A phenylalanine set among leucines and a methionine is the most distinctive residue of this site, which lies mostly on the β-strands of a DUF2282 domain-containing protein from the Rhizobium/Agrobacterium group. The binder is a 72-residue minibinder with three helices. All structures and binding effects here are computed, and none comes from an experiment.

Target sequence: MKKTLATAFLTTVAALSTGSAHAAGFTVTPMKDGESFLGCLAQNTESGIGFLAVGDKLAMFANTDKFPIEKGQQVKGSWSVDDGDEAEFSSTADSAHTATIDVPNASEAVATLTQGEELNVTANGVDASLPLAGTEQAFTDLLACMQKEGAE

Starting binder: QEFEEMEEEMEEAMEEFVEFLFNIIRRLLGDDGEEPSEGELERIRRALRRFLYELYQQGAAEFFIAFFFPPQ

A model of the two together, with the target as the first chain:
């Protein structure tokens, strides 16, 4: 049976870890101080996409060299999935080349982000499209992380 | 092994990442119109520092930090 799981030759993704199923390309990690739990962070270093879950709230960040953003700069923009509706955002950049997007309705955003192929982000007039591959598993893992750690 | 002092550049990058995450979390918590107390903010910073320290011990912090906060 070991061999069957280890020889996921074509789909390759699901057989690598028997204890924790992580999203392909996303790493999901709890943010905690021993007894205090803040939330969970998901990050895909290839796509530049990350998610931060805190309570019932979600933030998304998009990092790409295409964004001429400097730390402290005011960023105005929008995001969409595939050819879907745009959602506007405005924030002060907390890091270079990074747009941070607070998502006021996490459930609605998760449904949109897990069903799409590309995240489109416009930041200060510059457009970038980042692949959403792995987001369905990433949000599954985020939910598991929030439930396991949030239950105390 | 015992705790080892982080390199100065890594420590600075980790502090910048703490501030990055802190600012996002603070905004998320403030969306309900109630800002966290100073005590709550201190707990958040402490939890973030612990989180990054644990990533560092696992050898994972460099990928998070260097990608978002390259050395200055």
């Amino acid at each position: 049976m070991k061999k069957t799981l280890a020889t996921a030759f074509l789909t390759t993704v699901a057989a690598l870890s028997t204890g924790s199923a992580h999203a392909a390309g996303f790493t999901v990690t709890p943010m905690k101080d021993g007894e205090s739990f803040l939330g969970c962070l998901a990050q895909n270093t290839e796509s530049g996409i990350g998610f931060l879950a805190v309570g019932d709230k979600l933030a998304m960040f998009a990092n790409t060299d295409k964004f001429p953003i400097e730390k402290g700069q005011q960023v105005k923009g929008s995001w969409s999935v595939d050819d879907g509706d745009e959602a506007e955002f405005s924030s002060t950049a907390d890091s270079a080349h990074t747009a941070t997007i607070d998502v006021p309705n996490a459930s609605e955003a998760v449904a949109t982000l897990t069903q799409g192929e590309e995240l489109n982000v416009t930041a200060n007039g510059v457009d970038a499209s980042l692949p959403l591959a792995g987001t369905e598993q990433a949000f599954t893992d985020l939910l598991a992380c929030m439930q396991k750690e949030g239950a105390e | 092994q015992e705790f080892e002092e982080m390199e100065e550049e890594m420590e600075e990058a980790m502090e910048e990442f703490v501030e990055f995450l802190f600012n996002i979390i603070r905004r998320l918590l403030g969306d309900d119109g109630e800002e966290p107390s100073e005590g709550e903010l201190e707990r958040i910073r402490r939890a973030l520092r612990r989180f990054l320290y644990e990533l560092y011990q696992q050898g994972a912090a460099e990928f998070f930090i260097a990608f978002f906060f390259p050395p200055q």

That phenylalanine is the target's Phe61. The binder's first helix lies across it and the nearby Leu52 and Val54, the second covers the target's Met31 and Leu38, and the third reaches its Gln43 and Asn63. Each design mutates the best binder so far, called the reference, and is compared with it.

Phe20→Tyr, in the first helix, is predicted to weaken binding. The phenylalanine rests against the target's Phe61, Asp94, Ser95 and Thr98. Tyrosine keeps Phe61 and Asp94 and hydrogen-bonds to Thr100, but lets go of Ser95 and Thr98. Accommodating the hydroxyl probably shifts the ring, at a cost the new bond does not repay.

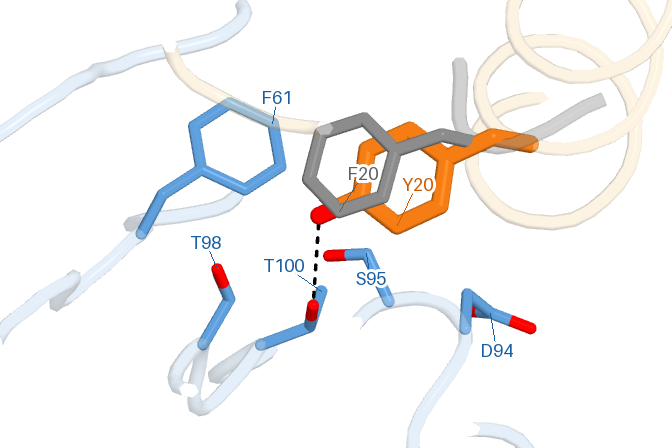
Phe20→Tyr beside the target's Phe61, Asp94, Ser95, Thr98 and Thr100, with the old side chain gray, the new one orange and target residues blue. Dashes in these pictures mark polar contacts in a single prediction; the text follows the consensus of the predictions, so the two can differ.

For Phe51→Trp, in the second helix, the predicted effect is positive. Phenylalanine lies along the target's Thr29, Pro30 and Met31, whereas tryptophan covers Met31 and Lys32 and hydrogen-bonds to the backbone of Pro30. An indole offers a broad nonpolar face plus an NH donor, which seems to suit this stretch of strand. This design becomes the reference.

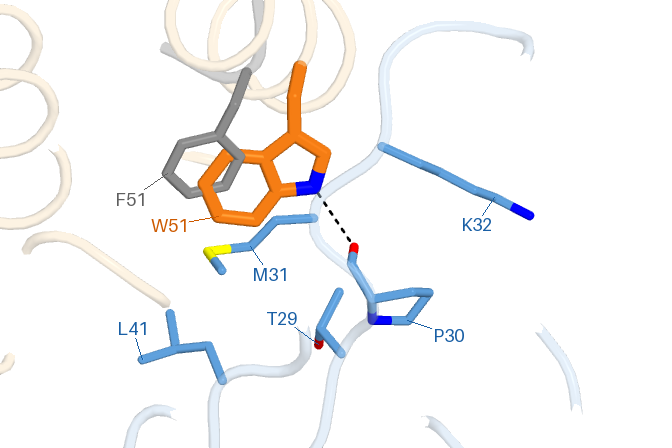
Phe51→Trp with the target's Thr29, Pro30, Met31, Lys32 and Leu41.

Ala47→Ser + Leu48→Trp + Glu62→Asp is predicted to be severely damaging, and the binder has no reliable placement. In the reference, Ala47 and Leu48 both lean on the target's Leu38, while Glu62, in the third helix, touches its Phe9. Added polarity and bulk around Leu38 could be the trouble, but the three mutations cannot be separated.

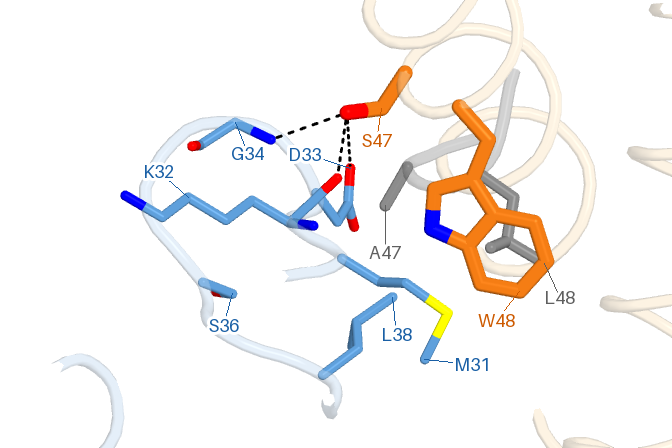
Ala47→Ser and Leu48→Trp near the target's Met31, Asp33 and Leu38.

Pro71→Ser is predicted to be harmless, though no improvement. The position is in the binder's tail, where neither residue keeps a lasting contact with the target. The reference stays.

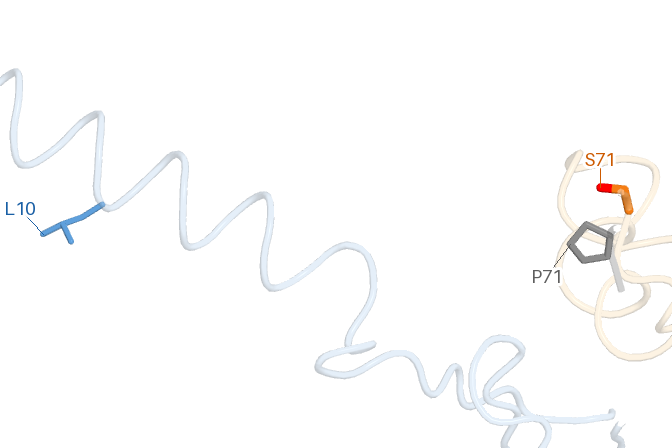
Pro71→Ser with the target's Leu10.

Asp31→Gln, at the end of the first helix, is predicted to leave binding about the same. The aspartate sits near the target's Asp102, placing two negative charges together. Neutral glutamine removes that pairing and rests against the target's Lys57. The repulsion may simply be mild, and the mutation is not kept.

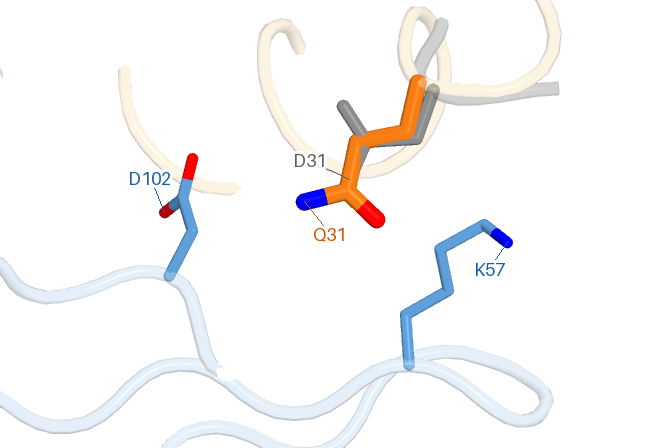
Asp31→Gln with the target's Lys57 and Asp102.

With Leu48→Ala, the predicted effect is negative. Leucine sits against the target's Leu38, which alanine hardly reaches. The first helix also readjusts: the binder's Leu21 and Ile25 pick up nonpolar contacts, while its Phe17 leaves the target's Leu41 and its Phe20 leaves Thr98. A methyl group appears too small to fill this part of the interface.

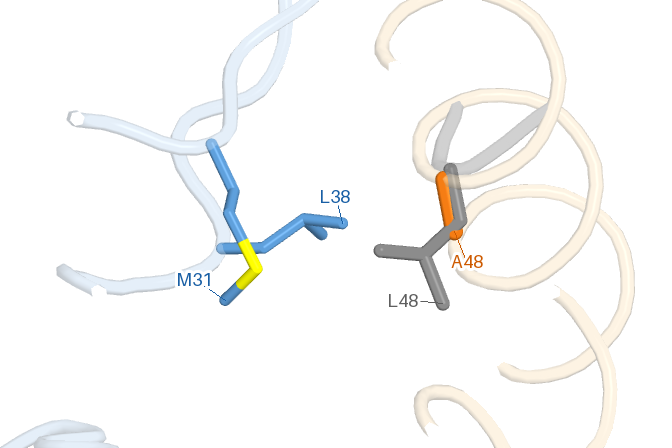
Leu48→Ala with the target's Met31 and Leu38.

Glu19→Tyr + Leu21→Arg + Glu62→Phe is predicted to weaken binding greatly, leaving no trustworthy model of the complex. Previously Glu19 only grazes the target's Lys71, Glu62 touches its Phe9, and Leu21 nestles against its Leu41 and Leu52. A charge between two leucines is the natural suspect, although this design does not isolate it.

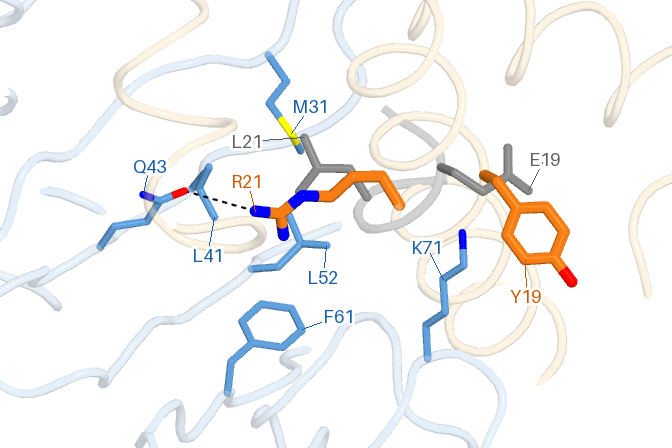
Leu21→Arg and Glu19→Tyr with the target's Leu41, Leu52, Phe61 and Lys71.

Phe64→Leu, in the third helix, is predicted to be tolerated, with no gain. The ring's contact with the target's Thr29 disappears, but the binder's Trp51 now touches that threonine, and a backbone hydrogen bond to the target's Gln43 survives. An aromatic ring seems dispensable here. The reference keeps Phe64.

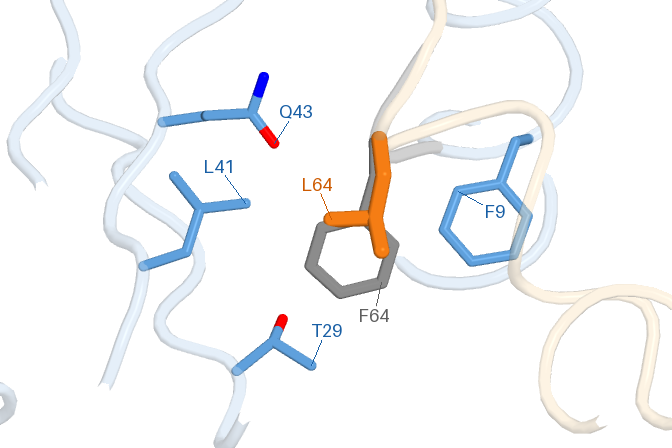
Phe64→Leu with the target's Thr29, Leu41 and Gln43.

Gln72→Lys is predicted to make essentially no difference and is not carried forward. Neither version of the binder's C-terminal residue settles on the target, so the added charge has no steady partner there.

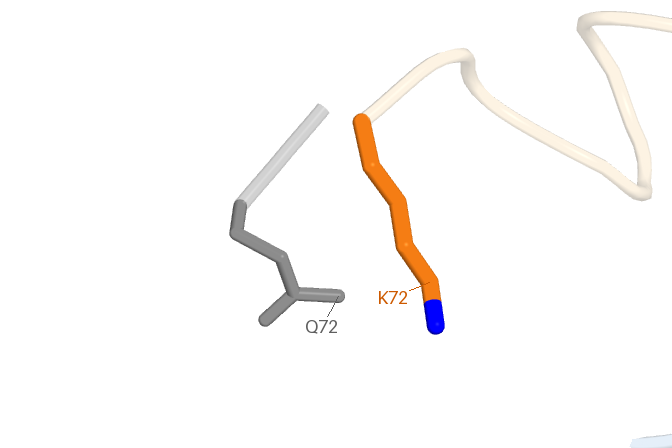
Gln72→Lys, with the old binder laid onto the new pose and no target residue close enough to draw.

Phe17→Tyr, in the first helix, is predicted to strengthen binding. Phenylalanine contacts the target's Leu41, while tyrosine hydrogen-bonds to its Gln43. The ring sits where nonpolar surface meets a polar amide, so the hydroxyl probably finds a partner at little cost, unlike the same substitution at binder position 20. Tyr17 joins Trp51 in the reference.

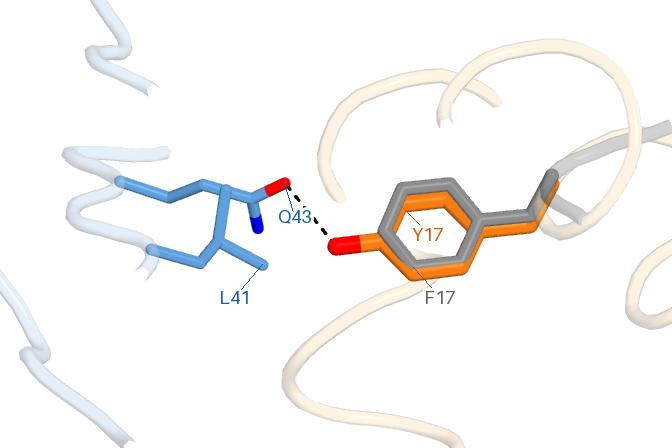
Phe17→Tyr with the target's Leu41 and Gln43.

Ile25→Ala is predicted to be harmful. In the current reference this first-helix isoleucine only brushes the target's Met31, Leu52 and Val54, and alanine loses Met31 while still skimming the other two. So small a change in contacts hardly explains the result, though the shorter side chain may leave a gap in nonpolar surroundings.

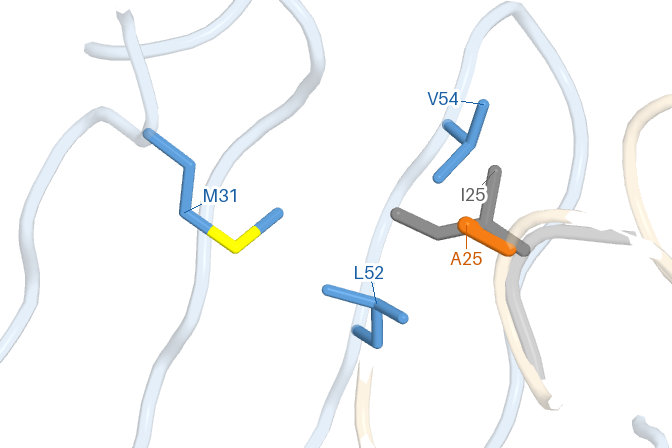
Ile25→Ala with the target's Met31, Leu52 and Val54.

For Ile44→Thr + Leu48→Glu + Phe63→Tyr, the predicted effect is strongly negative. The binder's Ile44 and Leu48 both cover the target's Leu38, and neither polar replacement holds any contact. Its Ala47 also leaves Leu38, and its Asp32 loses a salt bridge to the target's Lys57. The new Tyr63 hydrogen-bonds to the target's Thr27, where phenylalanine had only glancing contacts nearby. Uncovering Leu38 plausibly outweighs that gain, but no single mutation can be blamed.

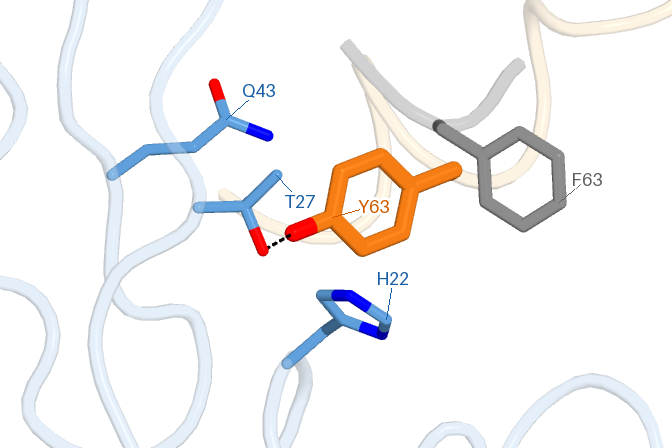
Phe63→Tyr with the target's His22, Thr27 and Gln43.

Glu54→Arg, in the second helix, is predicted to be neutral. Glutamate hovers by the target's Lys32 and Asp33, whereas arginine forms a salt bridge with Asp33 and a hydrogen bond to the Lys32 backbone. Water competes well for such groups at an interface rim, which may be why they add so little. The reference is unchanged.

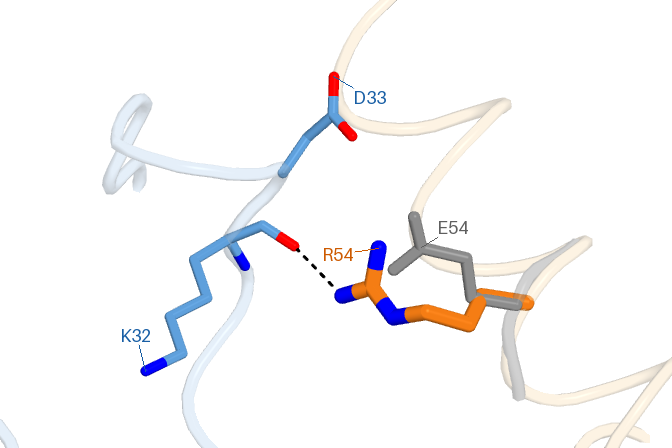
Glu54→Arg with the target's Lys32 and Asp33.

Leu48→Asp is predicted to be very damaging, and the binder no longer finds a dependable pose. A short, charged side chain replaces the leucine that meets the target's Leu38. Burying a carboxylate against hydrocarbon is costly, which would explain why this lone mutation does more harm than alanine. It also fits the poor showing of the design containing Glu48.

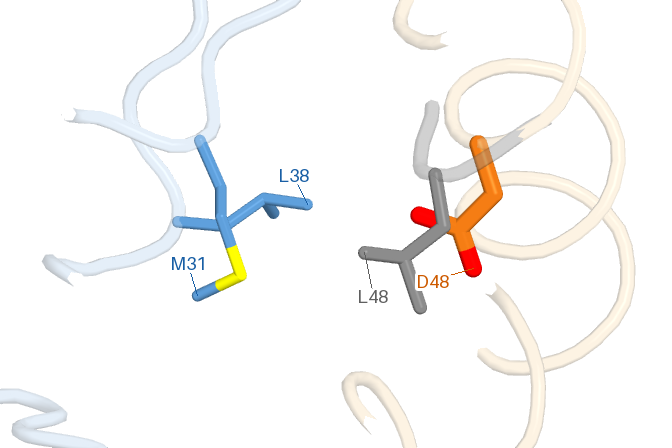
Leu48→Asp laid onto the earlier design's pose, with the target's Met31 and Leu38.

Ile25→Leu is predicted to be tolerated without being helpful. Leucine makes fuller contact with the target's Met31, Leu52 and Val54 and also reaches its Leu38, yet it does not displace the reference. Taken with the alanine result, this suggests that the position needs nonpolar bulk but is flexible about shape.

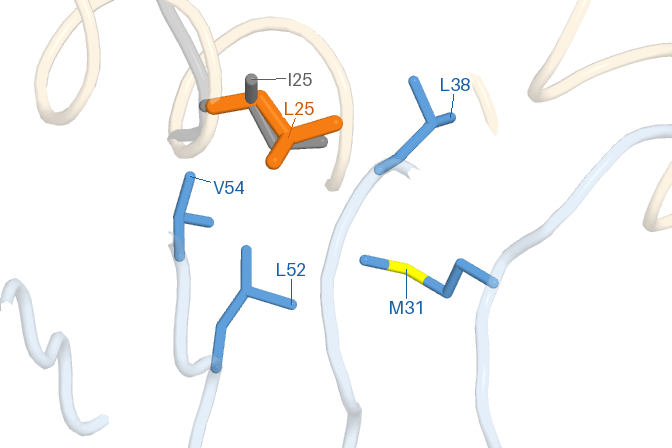
Ile25→Leu with the target's Met31, Leu38, Leu52 and Val54.

Leu21→Pro is predicted to weaken binding sharply. The leucine's contact with the target's Leu41 vanishes, the binder's Tyr17 and Phe64 both lose their hydrogen bonds to the target's Gln43, and Phe64 comes away from its Thr29. Proline lacks the backbone NH a helix needs, so distortion of the first helix probably compounds the lost packing.

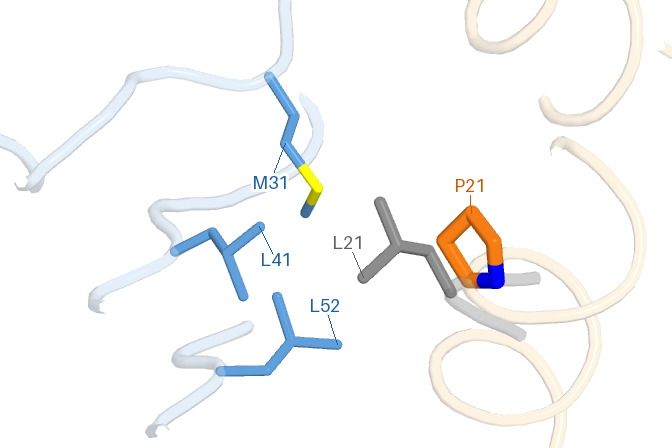
Leu21→Pro with the target's Met31, Leu41 and Leu52.

The predicted effect of Leu21→Ile + Leu48→Ile + Phe64→His is negative. Ile21 keeps the target's Leu41 and adds Met31, and Ile48 still meets its Leu38. His64 hydrogen-bonds to the target's Thr29 but gives up Leu41. Elsewhere, the binder's Ile44 slips off Leu38 and its Leu29 off Val54. The β-branched isoleucines may sit less well in helices, or histidine may be too polar, and this design cannot distinguish the two.

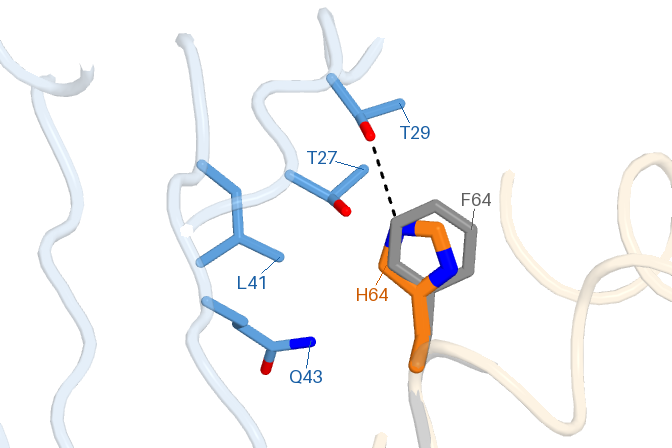
Phe64→His with the target's Thr27, Thr29, Leu41 and Gln43.

Leu28→Gly, late in the first helix, is predicted to be damaging. Leucine fits among the target's Val54, Lys57, Leu58 and Ala59, while glycine retains only a faint touch on Lys57. The binder's neighbouring Leu29 loses Val54 too. Glycine empties this niche and may also loosen the helix.

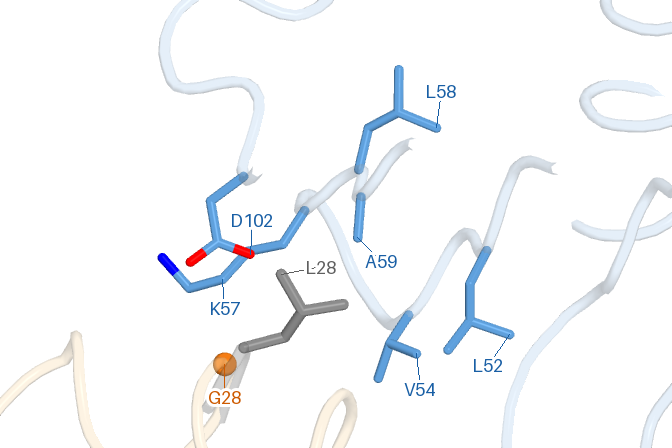
Leu28→Gly with the target's Val54, Lys57, Leu58 and Ala59.

Leu29→Ala + Asp31→Ala + Phe69→Tyr is predicted to be advantageous. Ala29 gives up the leucine's contact with the target's Val54. Ala31 stays against the target's Lys57 without placing a negative charge by its Asp102. Position 69, in the tail, has no stable contact before or after. Charge relief could contribute, but Asp31→Gln achieved that with no predicted gain, so the contacts leave the improvement largely unexplained. All three mutations are kept.

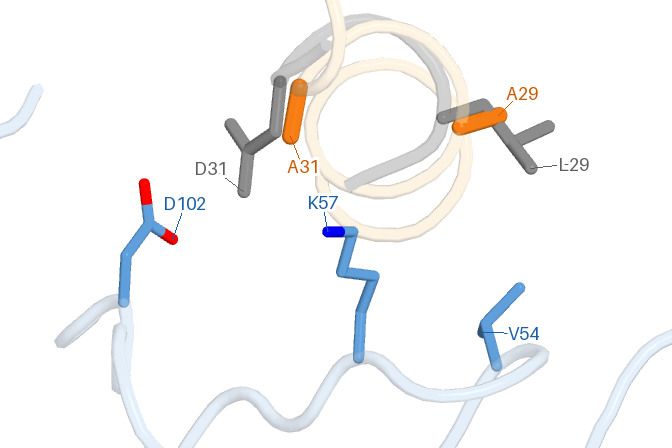
Asp31→Ala and Leu29→Ala with the target's Val54, Lys57 and Asp102.

The best design overall therefore carries Phe17→Tyr + Leu29→Ala + Asp31→Ala + Phe51→Trp + Phe69→Tyr. Its predicted binding is far better than that of the starting binder, and its interface is modelled with confidence.

Final binder: QEFEEMEEEMEEAMEEYVEFLFNIIRRLAGADGEEPSEGELERIRRALRRWLYELYQQGAAEFFIAFFYPPQ

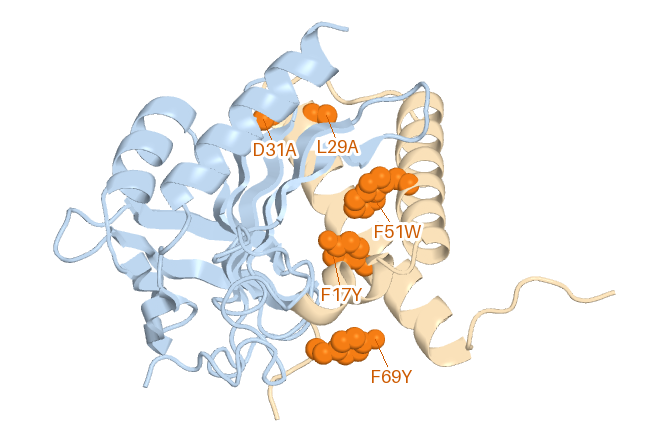
The final complex, with the target pale blue, the binder pale orange and side chains that differ from the start as orange spheres.

Against this target, the predictions favor a nonpolar core with well-placed hydrogen bonds at its edges. On the binder, that means Phe20 on the target's Phe61, Leu21 near its Leu41, isoleucine or leucine at position 25, Leu28 beside its Val54 and Ala59, and Leu48 on its Leu38. Two aromatics with polar groups each help on their own: Trp51 bonds to the target's Pro30 backbone, and Tyr17 to its Gln43. The final model also keeps salt bridges from the binder's Arg27 and Asp32 to the target's Asp94 and Lys57 respectively, and rests Phe67 on the target's Phe61, though these positions are untested.

The predictions disfavor shrinking binder positions 25, 28 or 48, putting a negative charge against the target's Leu38, placing proline at position 21, and adding a hydroxyl to Phe20. Position 64 accepts leucine as well as phenylalanine, while a rim salt bridge from position 54 and the changes tried at the last two residues bring no predicted benefit.